# Mutating an antibody Fv against a barstar domain

The target is a barstar (barnase inhibitor) domain-containing protein.

Target sequence: MTNHVIINGNHIHDISSFYEEINRVFMAEEDWKIGCSLDAFNDLLYGGFGILNKTEQPVLIWTAIEKSKEALGYDATKAYYQQKIDAGPVFNTSFFEHKLTELMEGKGQTYFDIVIEIIAGHPEISLELQP

Starting Fv, with heavy chain (HC) and light chain (LC) each numbered sequentially: VH: QVQLQQSGPRLVRPSQTLSLTCAISGDSSSTYPVLYSWIRQSPSRGLEWLGRTDLPLSGNNDYAVSVKSRITVNPDTSRNQFTLQLNSVTPEDTALYYCARRNDDTPSPTFYYWGQGTLVTVSS VL: QSALTQPASVSGSPGQSITISCTGTSSDVGGYNYVTWYQQHPDKAPKVLLYYYDYRGSGVSSRFSGSKSGNTASLTISGLQAEDQADYHCSSHDSSGNVVFGGGTKLTVL

The predicted pose of the binder on its target:
Amino acid sequence: MTNHVIINGNHIHDISSFYEEINRVFMAEEDWKIGCSLDAFNDLLYGGFGILNKTEQPVLIWTAIEKSKEALGYDATKAYYQQKIDAGPVFNTSFFEHKLTELMEGKGQTYFDIVIEIIAGHPEISLELQP
Amino acid sequence: QVQLQQSGPRLVRPSQTLSLTCAISGDSSSTYPVLYSWIRQSPSRGLEWLGRTDLPLSGNNDYAVSVKSRITVNPDTSRNQFTLQLNSVTPEDTALYYCARRNDDTPSPTFYYWGQGTLVTVSS
Amino acid sequence: QSALTQPASVSGSPGQSITISCTGTSSDVGGYNYVTWYQQHPDKAPKVLLYYYDYRGSGVSSRFSGSKSGNTASLTISGLQAEDQADYHCSSHDSSGNVVFGGGTKLTVL
Repeated sequence: MTNHVIINGNHIHDISSFYEEINRVFMAEEDWKIGCSLDAFNDLLYGGFGILNKTEQPVLIWTAIEKSKEALGYDATKAYYQQKIDAGPVFNTSFFEHKLTELMEGKGQTYFDIVIEIIAGHPEISLELQP
Repeated sequence: QVQLQQSGPRLVRPSQTLSLTCAISGDSSSTYPVLYSWIRQSPSRGLEWLGRTDLPLSGNNDYAVSVKSRITVNPDTSRNQFTLQLNSVTPEDTALYYCARRNDDTPSPTFYYWGQGTLVTVSS
Repeated sequence: QSALTQPASVSGSPGQSITISCTGTSSDVGGYNYVTWYQQHPDKAPKVLLYYYDYRGSGVSSRFSGSKSGNTASLTISGLQAEDQADYHCSSHDSSGNVVFGGGTKLTVL
């Protein structure tokens, strides 16, 4: 019970609110917040800070999962890649163009799929998805 | 955790080629965009970005104008590493050389992971 | 490459606030929000403090804040502490995507 970390999927309606929920859940006892990036999310899951620093064998419980799948789904992912492409040469636009093409052809990952894959890369963490 | 480990000679003679290697461990997912760069630091010029490559994806190399005629950055996907080659060095190329990892999934490109640095002296 | 101008040094006493400027042009700092600040202690690689001019990096205290006006970005450190003594570097990107760094600022905590 004390090793359960609950991500409330009802709080997640876009990429921005996903990071707000992650910060609310994992960083409540810290005087700082992680940045809104997949790299920062991955670093969080190593457990060097936040609630995971105090949790042995954590079980992440992600509730209202279908809402999160939609909130971080095709439309959110397409907009994310397009935003990077539109920002121009400061970013690696050829990478984002490739990812956008894969997504539109039905072959790519949504932002939700990427988040799940990142969590799966941390085998010490158990993930439970709930309606 | 991603780690960058540098290797290479610390003394290079003028007119020769400076060659450094950066080995990447702790695996970076190909899920999101990362780029690898060489950056050097000297008292006279501070930090200076030199160039980048897109490892392990198809190379999208770009180089600083100041060194473009002399520089090559080469990925080696089989060893999960990349190299710097800087030709025709002069004493002005004496600097602390870093490799660094950039992530483009953030609101702005930012170098979060750096190698340990290699001080290269160019001297006869 | 265009250089970004930073003061060579600044100093402050513990508990004070200090500000470090990073001045570029309308083609870099003035034209884009892609300003990053790094902290560098002796014999260490730079560490991200701020990106997108005012977003804090992982593990960075709210004592560090950023702002931007015209062609100048600013890093403000409030509640100055001894461990804040370090070199501070700003960076930006020009319209062709090349990274440019400032000359660096040495902060001394007195």

All structures and effects on binding here are a model's predictions, plausible guesses rather than measurements.

## The CDR-H3 and CDR-H1 loops

HC Asp104→Thr seems to hurt predicted binding badly. In the starting design, this CDR-H3 aspartate lies against target Phe91 and Phe96 and hydrogen-bonds to the backbone of target Asn92, while its own backbone bonds to target Lys84. With threonine, the model cannot place the Fv reliably. A neutral, β-branched side chain may be unable to reproduce the carboxylate's bond to the target backbone. The starting design remains the running best.

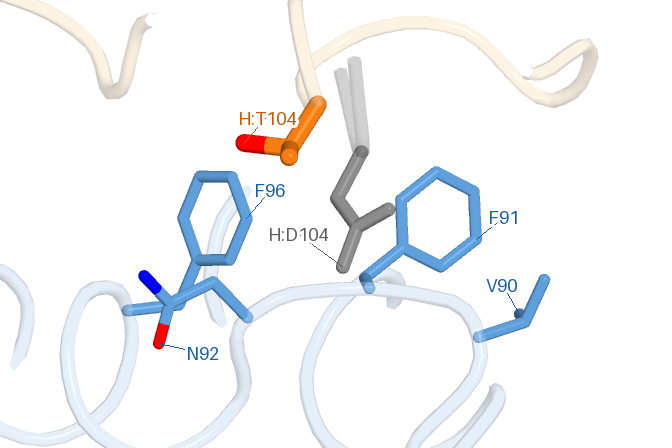
HC Asp104→Thr beside target Val90, Phe91, Asn92 and Phe96, with the old side chain in gray, the new one in orange and target residues in blue. The close-ups each come from a single predicted structure, whose polar contacts are dashed; the discussion ignores those that don't recur across predictions.

The computed effect of HC Pro33→Trp on binding is strongly detrimental. The CDR-H1 proline rests on Phe95 and Phe96 of a target helix, and the variant has no dependable docking arrangement. An aromatic patch can look inviting for tryptophan, but this one probably leaves room only for something compact. Proline may also help shape the loop, and it is retained.

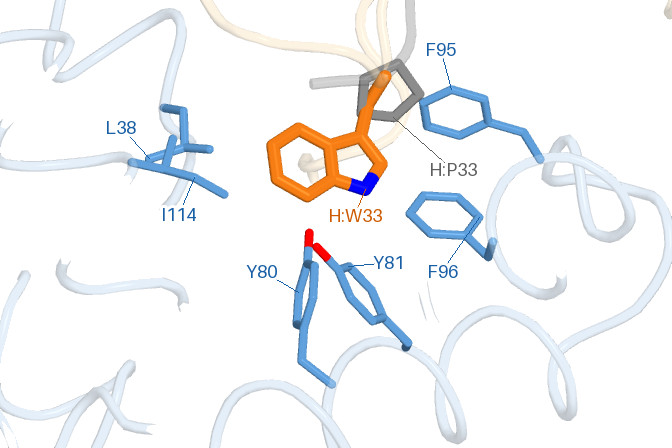
HC Pro33→Trp among target residues including Tyr80, Phe95, Phe96 and Ile114.

Computationally, the Fv carrying HC Asp105→Asn binds far less favorably than the running best. This CDR-H3 aspartate touches target Ser37 and Leu38 and hydrogen-bonds to the Leu38 backbone. After the mutation, the geometry of the complex is uncertain. Asparagine is almost the same size, so charge is the likelier cause: target Leu38 begins a helix, where exposed backbone NH groups typically welcome a carboxylate. The mutation is dropped.

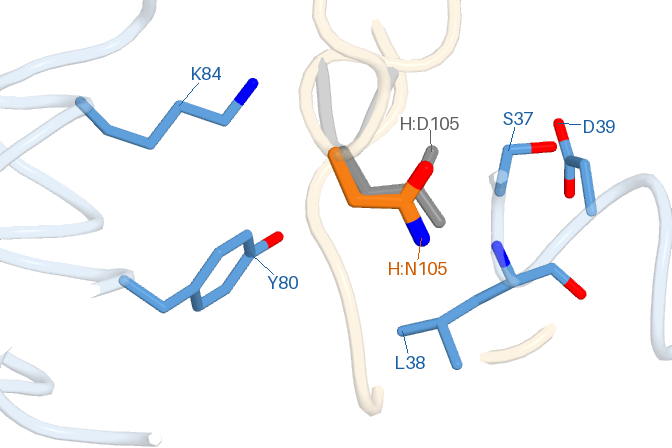
HC Asp105→Asn with target Ser37, Leu38, Asp39, Tyr80 and Lys84.

For HC Asn103→Ser versus the running best, the prediction comes out better. The CDR-H3 asparagine both touches and hydrogen-bonds to target Asp39, whereas serine keeps the contact without the bond. The contacts do not explain the gain, though a smaller side chain might let the loop settle more comfortably. This variant becomes the running best.

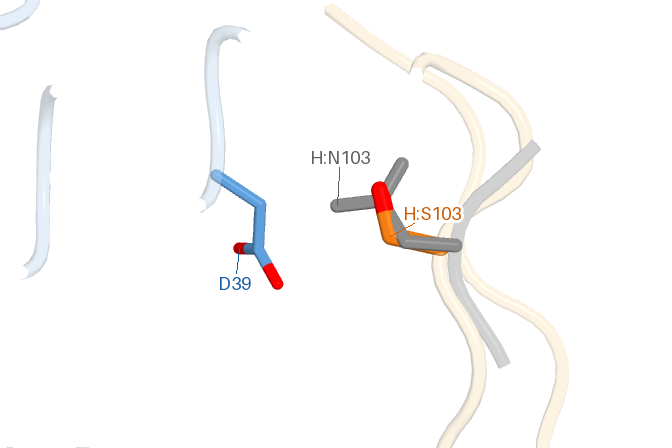
HC Asn103→Ser next to target Asp39.

## CDR-L1 and the neighboring CDR-H3

Benchmarked against the running best, the LC Val29→Ile variant ranks about equally for predicted binding. Neither side chain at this CDR-L1 position keeps up a contact with the target, so the extra carbon presumably changes little at the interface. Valine stays.

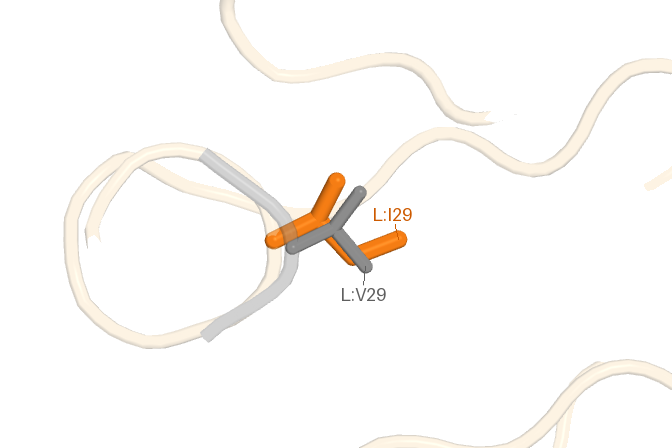
LC Val29→Ile, with no target residue near enough to draw.

HC Ser108→Leu appears, in the model, to damage binding severely. The CDR-H3 serine only grazes target Phe91, and with leucine no trustworthy complex emerges. So slight a contact does not account for the loss. The larger side chain may crowd the site or disturb the loop, and it is not carried forward.

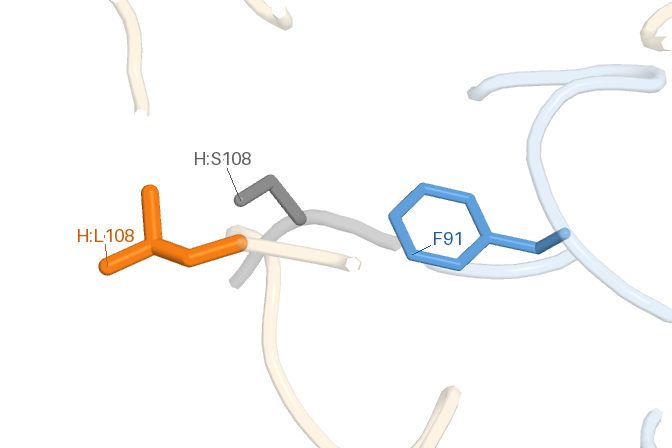
HC Ser108→Leu near target Phe91.

Together, HC Arg101→Pro and LC Tyr34→Arg have a very detrimental effect on predicted binding. HC Arg101 in CDR-H3 forms a salt bridge with target Asp39, and LC Tyr34 in CDR-L1 leans on target Val90 and Phe91. The variant cannot be docked with any assurance. Proline removes the charge and constrains the backbone, while the new arginine brings a charge to a nonpolar patch. Either could be responsible, and neither is kept.

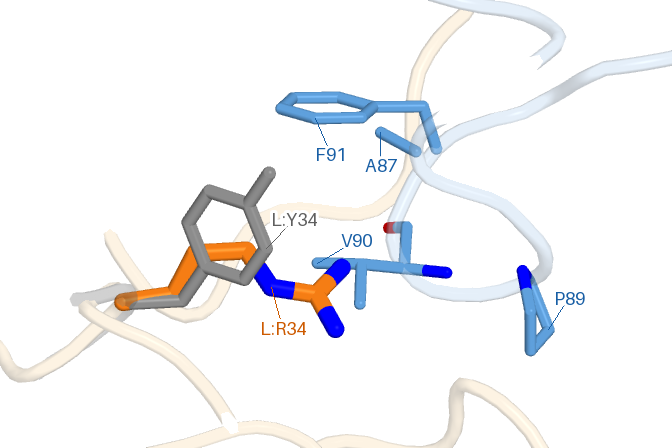
LC Tyr34→Arg, laid onto the earlier design's pose, with target Ala87, Pro89, Val90 and Phe91.

In the computation, the Fv with HC Asp104→Tyr binds much less favorably than the running best. Its position on the target is unresolved, so there is no sign that the new ring stacks on target Phe91 or Phe96, where the aspartate sits. Since threonine also fares badly, the site seems to depend on aspartate's short, charged side chain and its bond to the target Asn92 backbone. Aspartate stays.

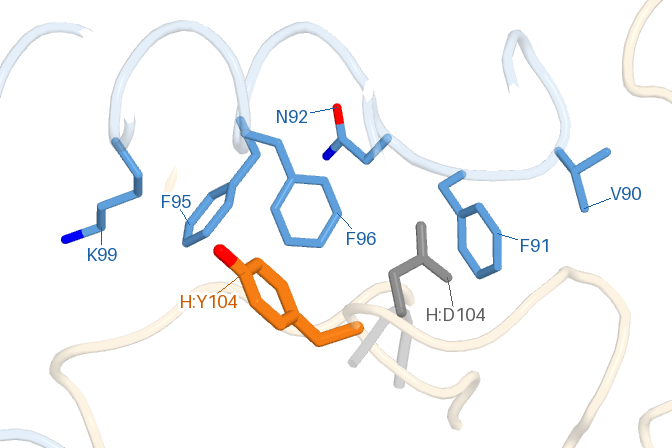
HC Asp104→Tyr, overlaid on the earlier design's pose, with target residues including Phe91, Asn92, Phe96 and Lys99.

Set against the running best, HC Thr106→Val is predicted to be worse. Both CDR-H3 residues touch target Ser37 and hydrogen-bond through their backbone to target Lys84, so the contacts offer no explanation. Valine trades a hydroxyl for a methyl, and a side chain with no polar group may be less suited to lying beside a serine. The running best is unchanged.

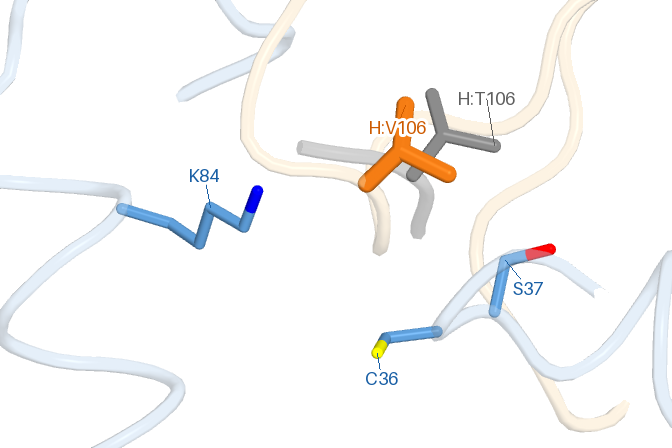
HC Thr106→Val with target Cys36, Ser37 and Lys84.

The variant combining HC Pro109→Trp and LC Tyr34→Ile ranks far below the running best for modelled binding. The CDR-H3 proline and CDR-L1 tyrosine both press against target Val90 and Phe91, and replacing them leaves no credible bound arrangement. The new residues are hydrophobic, which suggests that shape matters around this target loop, although the two effects cannot be separated. Both mutations are discarded.

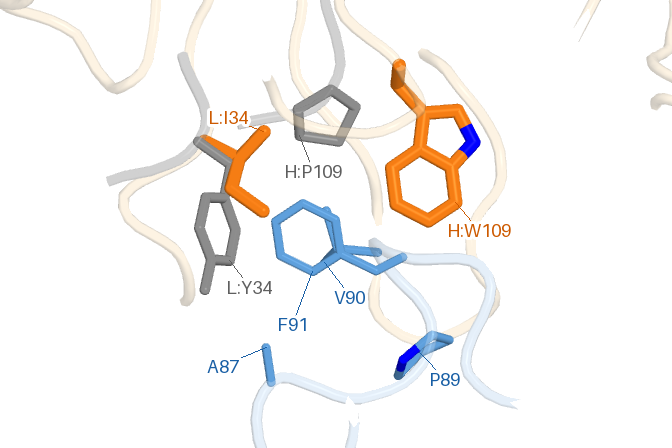
HC Pro109→Trp and LC Tyr34→Ile, laid onto the earlier design's pose, with target Ala87, Pro89, Val90 and Phe91.

## CDR-H2 and the target from Asn92 to His98

The pair HC Leu57→Phe and LC Asn33→Asp seems to help predicted binding. In CDR-H2, leucine reaches only target Phe95, while phenylalanine spreads across Ser94, Phe95 and His98 on the same helix. LC position 33, in CDR-L1, has no lasting target contact before or after. The ring's broader coverage is a plausible source of the gain, but neither mutation is tested alone. Both enter the running best.

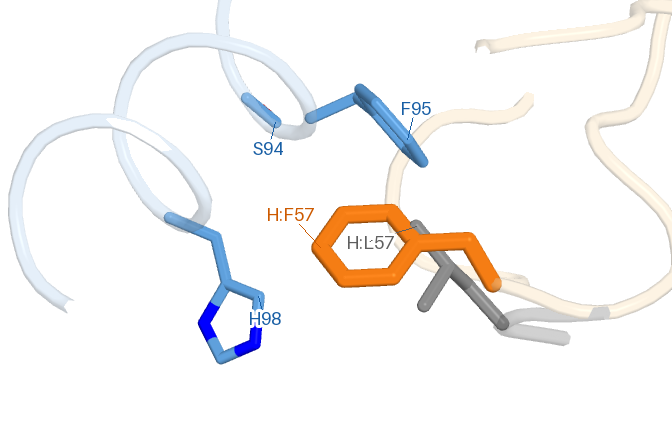
HC Leu57→Phe with target Ser94, Phe95 and His98.

The modelled effect of HC Phe57→His on binding is roughly neutral. Histidine keeps the contact with target Phe95 but gives up Ser94 and His98, so that wider coverage appears dispensable. Perhaps a flat ring against target Phe95 is enough, or perhaps LC Asp33 contributes to the previous gain. Phenylalanine is retained.

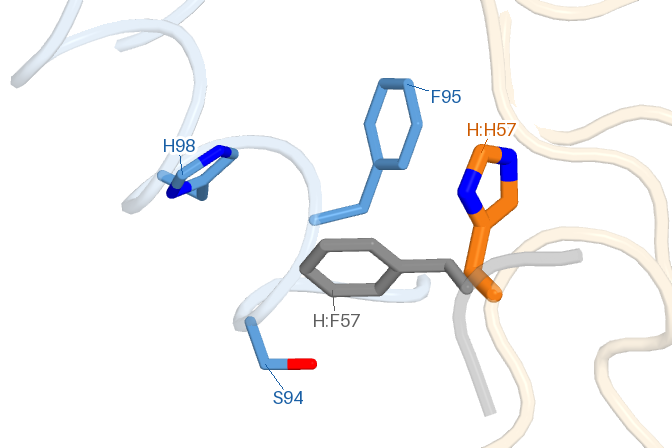
HC Phe57→His with target Ser94, Phe95 and His98.

Computationally, the Fv bearing HC Asp54→Tyr and HC Pro109→Phe compares very unfavorably with the running best. The CDR-H2 aspartate hydrogen-bonds to target Asn92, and the proline meets target Val90 and Phe91. With both replaced, the model finds no convincing way to seat the Fv. Large rings may crowd this target loop. Both variants with an aromatic at HC position 109 fare badly, but each carries another mutation, so the blame is uncertain. The pair is dropped.

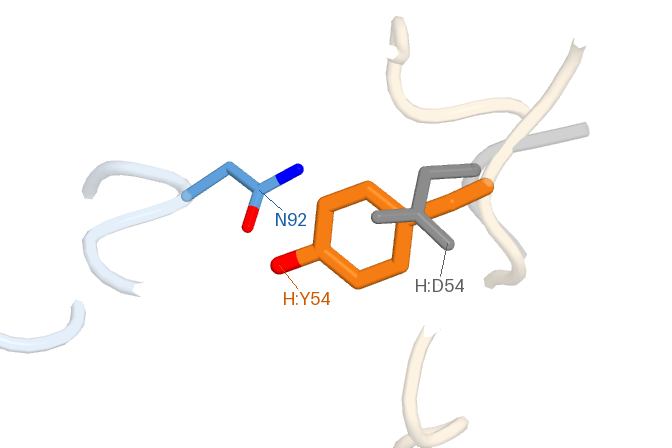
HC Asp54→Tyr, superimposed on the earlier design's pose, beside target Asn92.

## The CDR-L3 and CDR-L2 loops

With the running best as reference, the prediction for LC Gly97→Met is far worse. The CDR-L3 glycine just brushes target Pro89 and Val90, and the methionine variant has no well-defined placement. There may be no room for a long side chain, or the loop may need backbone angles that only glycine adopts easily. Glycine stays.

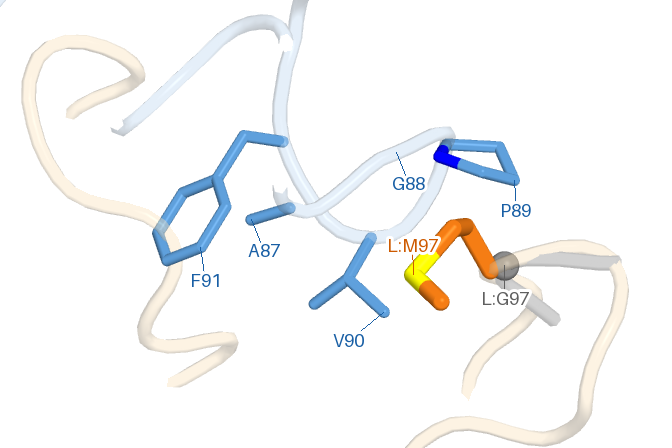
LC Gly97→Met, laid onto the earlier design's pose, with target Ala87 through Phe91.

Benchmarked against the running best, the LC Tyr55→Glu variant ranks higher for predicted binding. This CDR-L2 position makes no persistent contact with the target as either residue, so the contacts leave the improvement unexplained. An indirect effect on loop shape or electrostatics is possible. The mutation joins the running best.

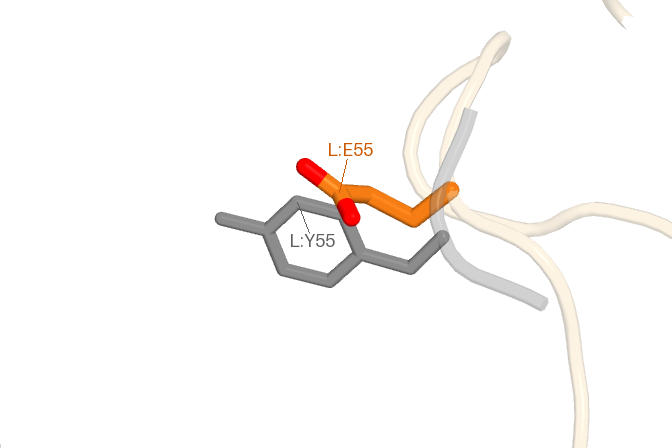
LC Tyr55→Glu, with no target residue close enough to be shown.

## The target surface around Ser37 and Asp39

HC Thr106→Trp seems to help binding in the prediction. Tryptophan preserves the contact with target Ser37 and the backbone bond to target Lys84, extends onto target Gly35 and Ala40, and adds a hydrogen bond to Ser37. Its neighbors also engage more fully: HC Ser103 now hydrogen-bonds to target Asp39, HC Asp105 bonds to target Ser37, and HC Pro107 touches target Cys36.

The indole offers a broad surface along with an NH group. Threonine and tryptophan can both donate a side-chain hydrogen bond and valine cannot, which may be why this partly polar patch treats them differently. This variant becomes the running best.

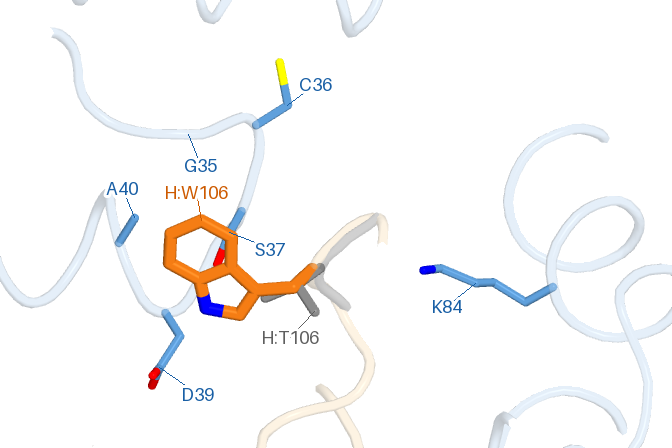
HC Thr106→Trp with target Gly35, Cys36, Ser37, Asp39, Ala40 and Lys84.

The joint effect of HC Arg101→Leu and LC Tyr34→Phe on computed binding is strongly detrimental. Leucine loses the salt bridge to target Asp39 and finds no stable contact in its place. The bond from HC Ser103 to that aspartate also disappears, as does the contact between framework residue HC Gln1 and target Tyr46. LC Phe34 still covers target Val90 and Phe91 and also reaches Ala87. The missing salt bridge is therefore the likelier cause, though loss of the tyrosine hydroxyl cannot be ruled out. Neither mutation is kept.

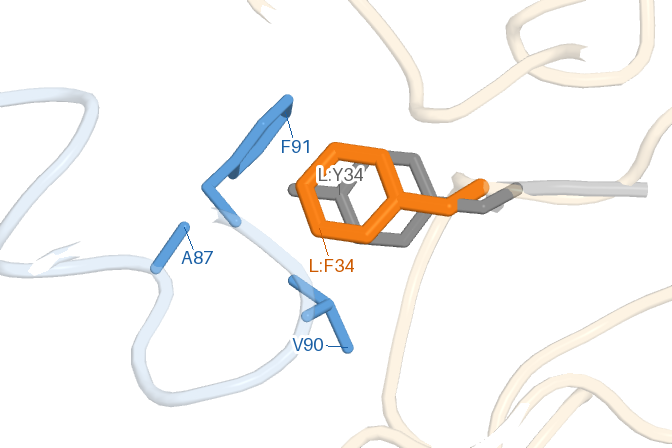
LC Tyr34→Phe with target Ala87, Val90 and Phe91.

## The interface as a whole

The overall best design carries HC Leu57→Phe, HC Asn103→Ser, HC Thr106→Trp, LC Asn33→Asp and LC Tyr55→Glu. It ranks far above the start for predicted binding, and its interface is modelled with confidence.

Final sequences: VH: QVQLQQSGPRLVRPSQTLSLTCAISGDSSSTYPVLYSWIRQSPSRGLEWLGRTDLPFSGNNDYAVSVKSRITVNPDTSRNQFTLQLNSVTPEDTALYYCARRSDDWPSPTFYYWGQGTLVTVSS VL: QSALTQPASVSGSPGQSITISCTGTSSDVGGYDYVTWYQQHPDKAPKVLLYYYDERGSGVSSRFSGSKSGNTASLTISGLQAEDQADYHCSSHDSSGNVVFGGGTKLTVL

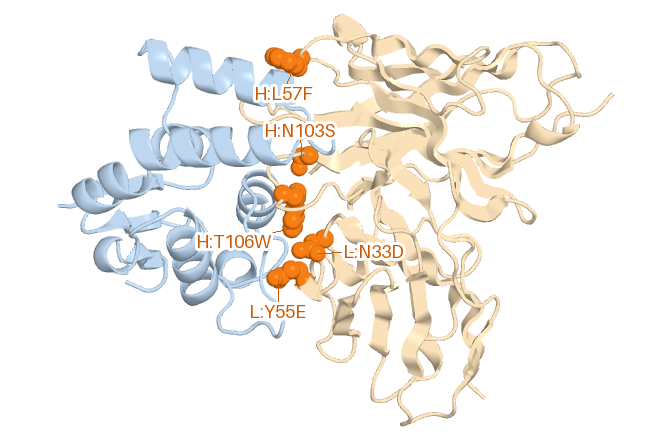
The whole final complex, with the target in pale blue, the binder in pale orange and side chains that differ from the start as orange spheres.

The predictions favor a binder whose CDR-H3 spans two different target surfaces. At the polar site around target Ser37 and Asp39, they favor a salt-bridging arginine at HC 101, a small serine at HC 103, a carboxylate at HC 105 facing the start of the helix, and a broad, hydrogen-bonding tryptophan at HC 106.

At the largely nonpolar stretch from target Val90 to Phe96, the favored design has compact prolines at HC 33 and 109, tyrosine at LC 34, and a ring at HC 57, where phenylalanine and histidine do about equally well. Aspartates at HC 54 and 104 hydrogen-bond to target Asn92 within this stretch. Support for HC 54, 101 and 109 and LC 34 is less direct, since they change only in paired mutations. The acidic residues at LC 33 and 55 lie outside the steady contacts, and only the latter shows a predicted benefit on its own.

The predictions disfavor replacing the aspartates at HC 104 and 105, putting valine at HC 106, and adding bulk at HC 33, HC 108 or LC 97, even where the existing residue hardly meets the target.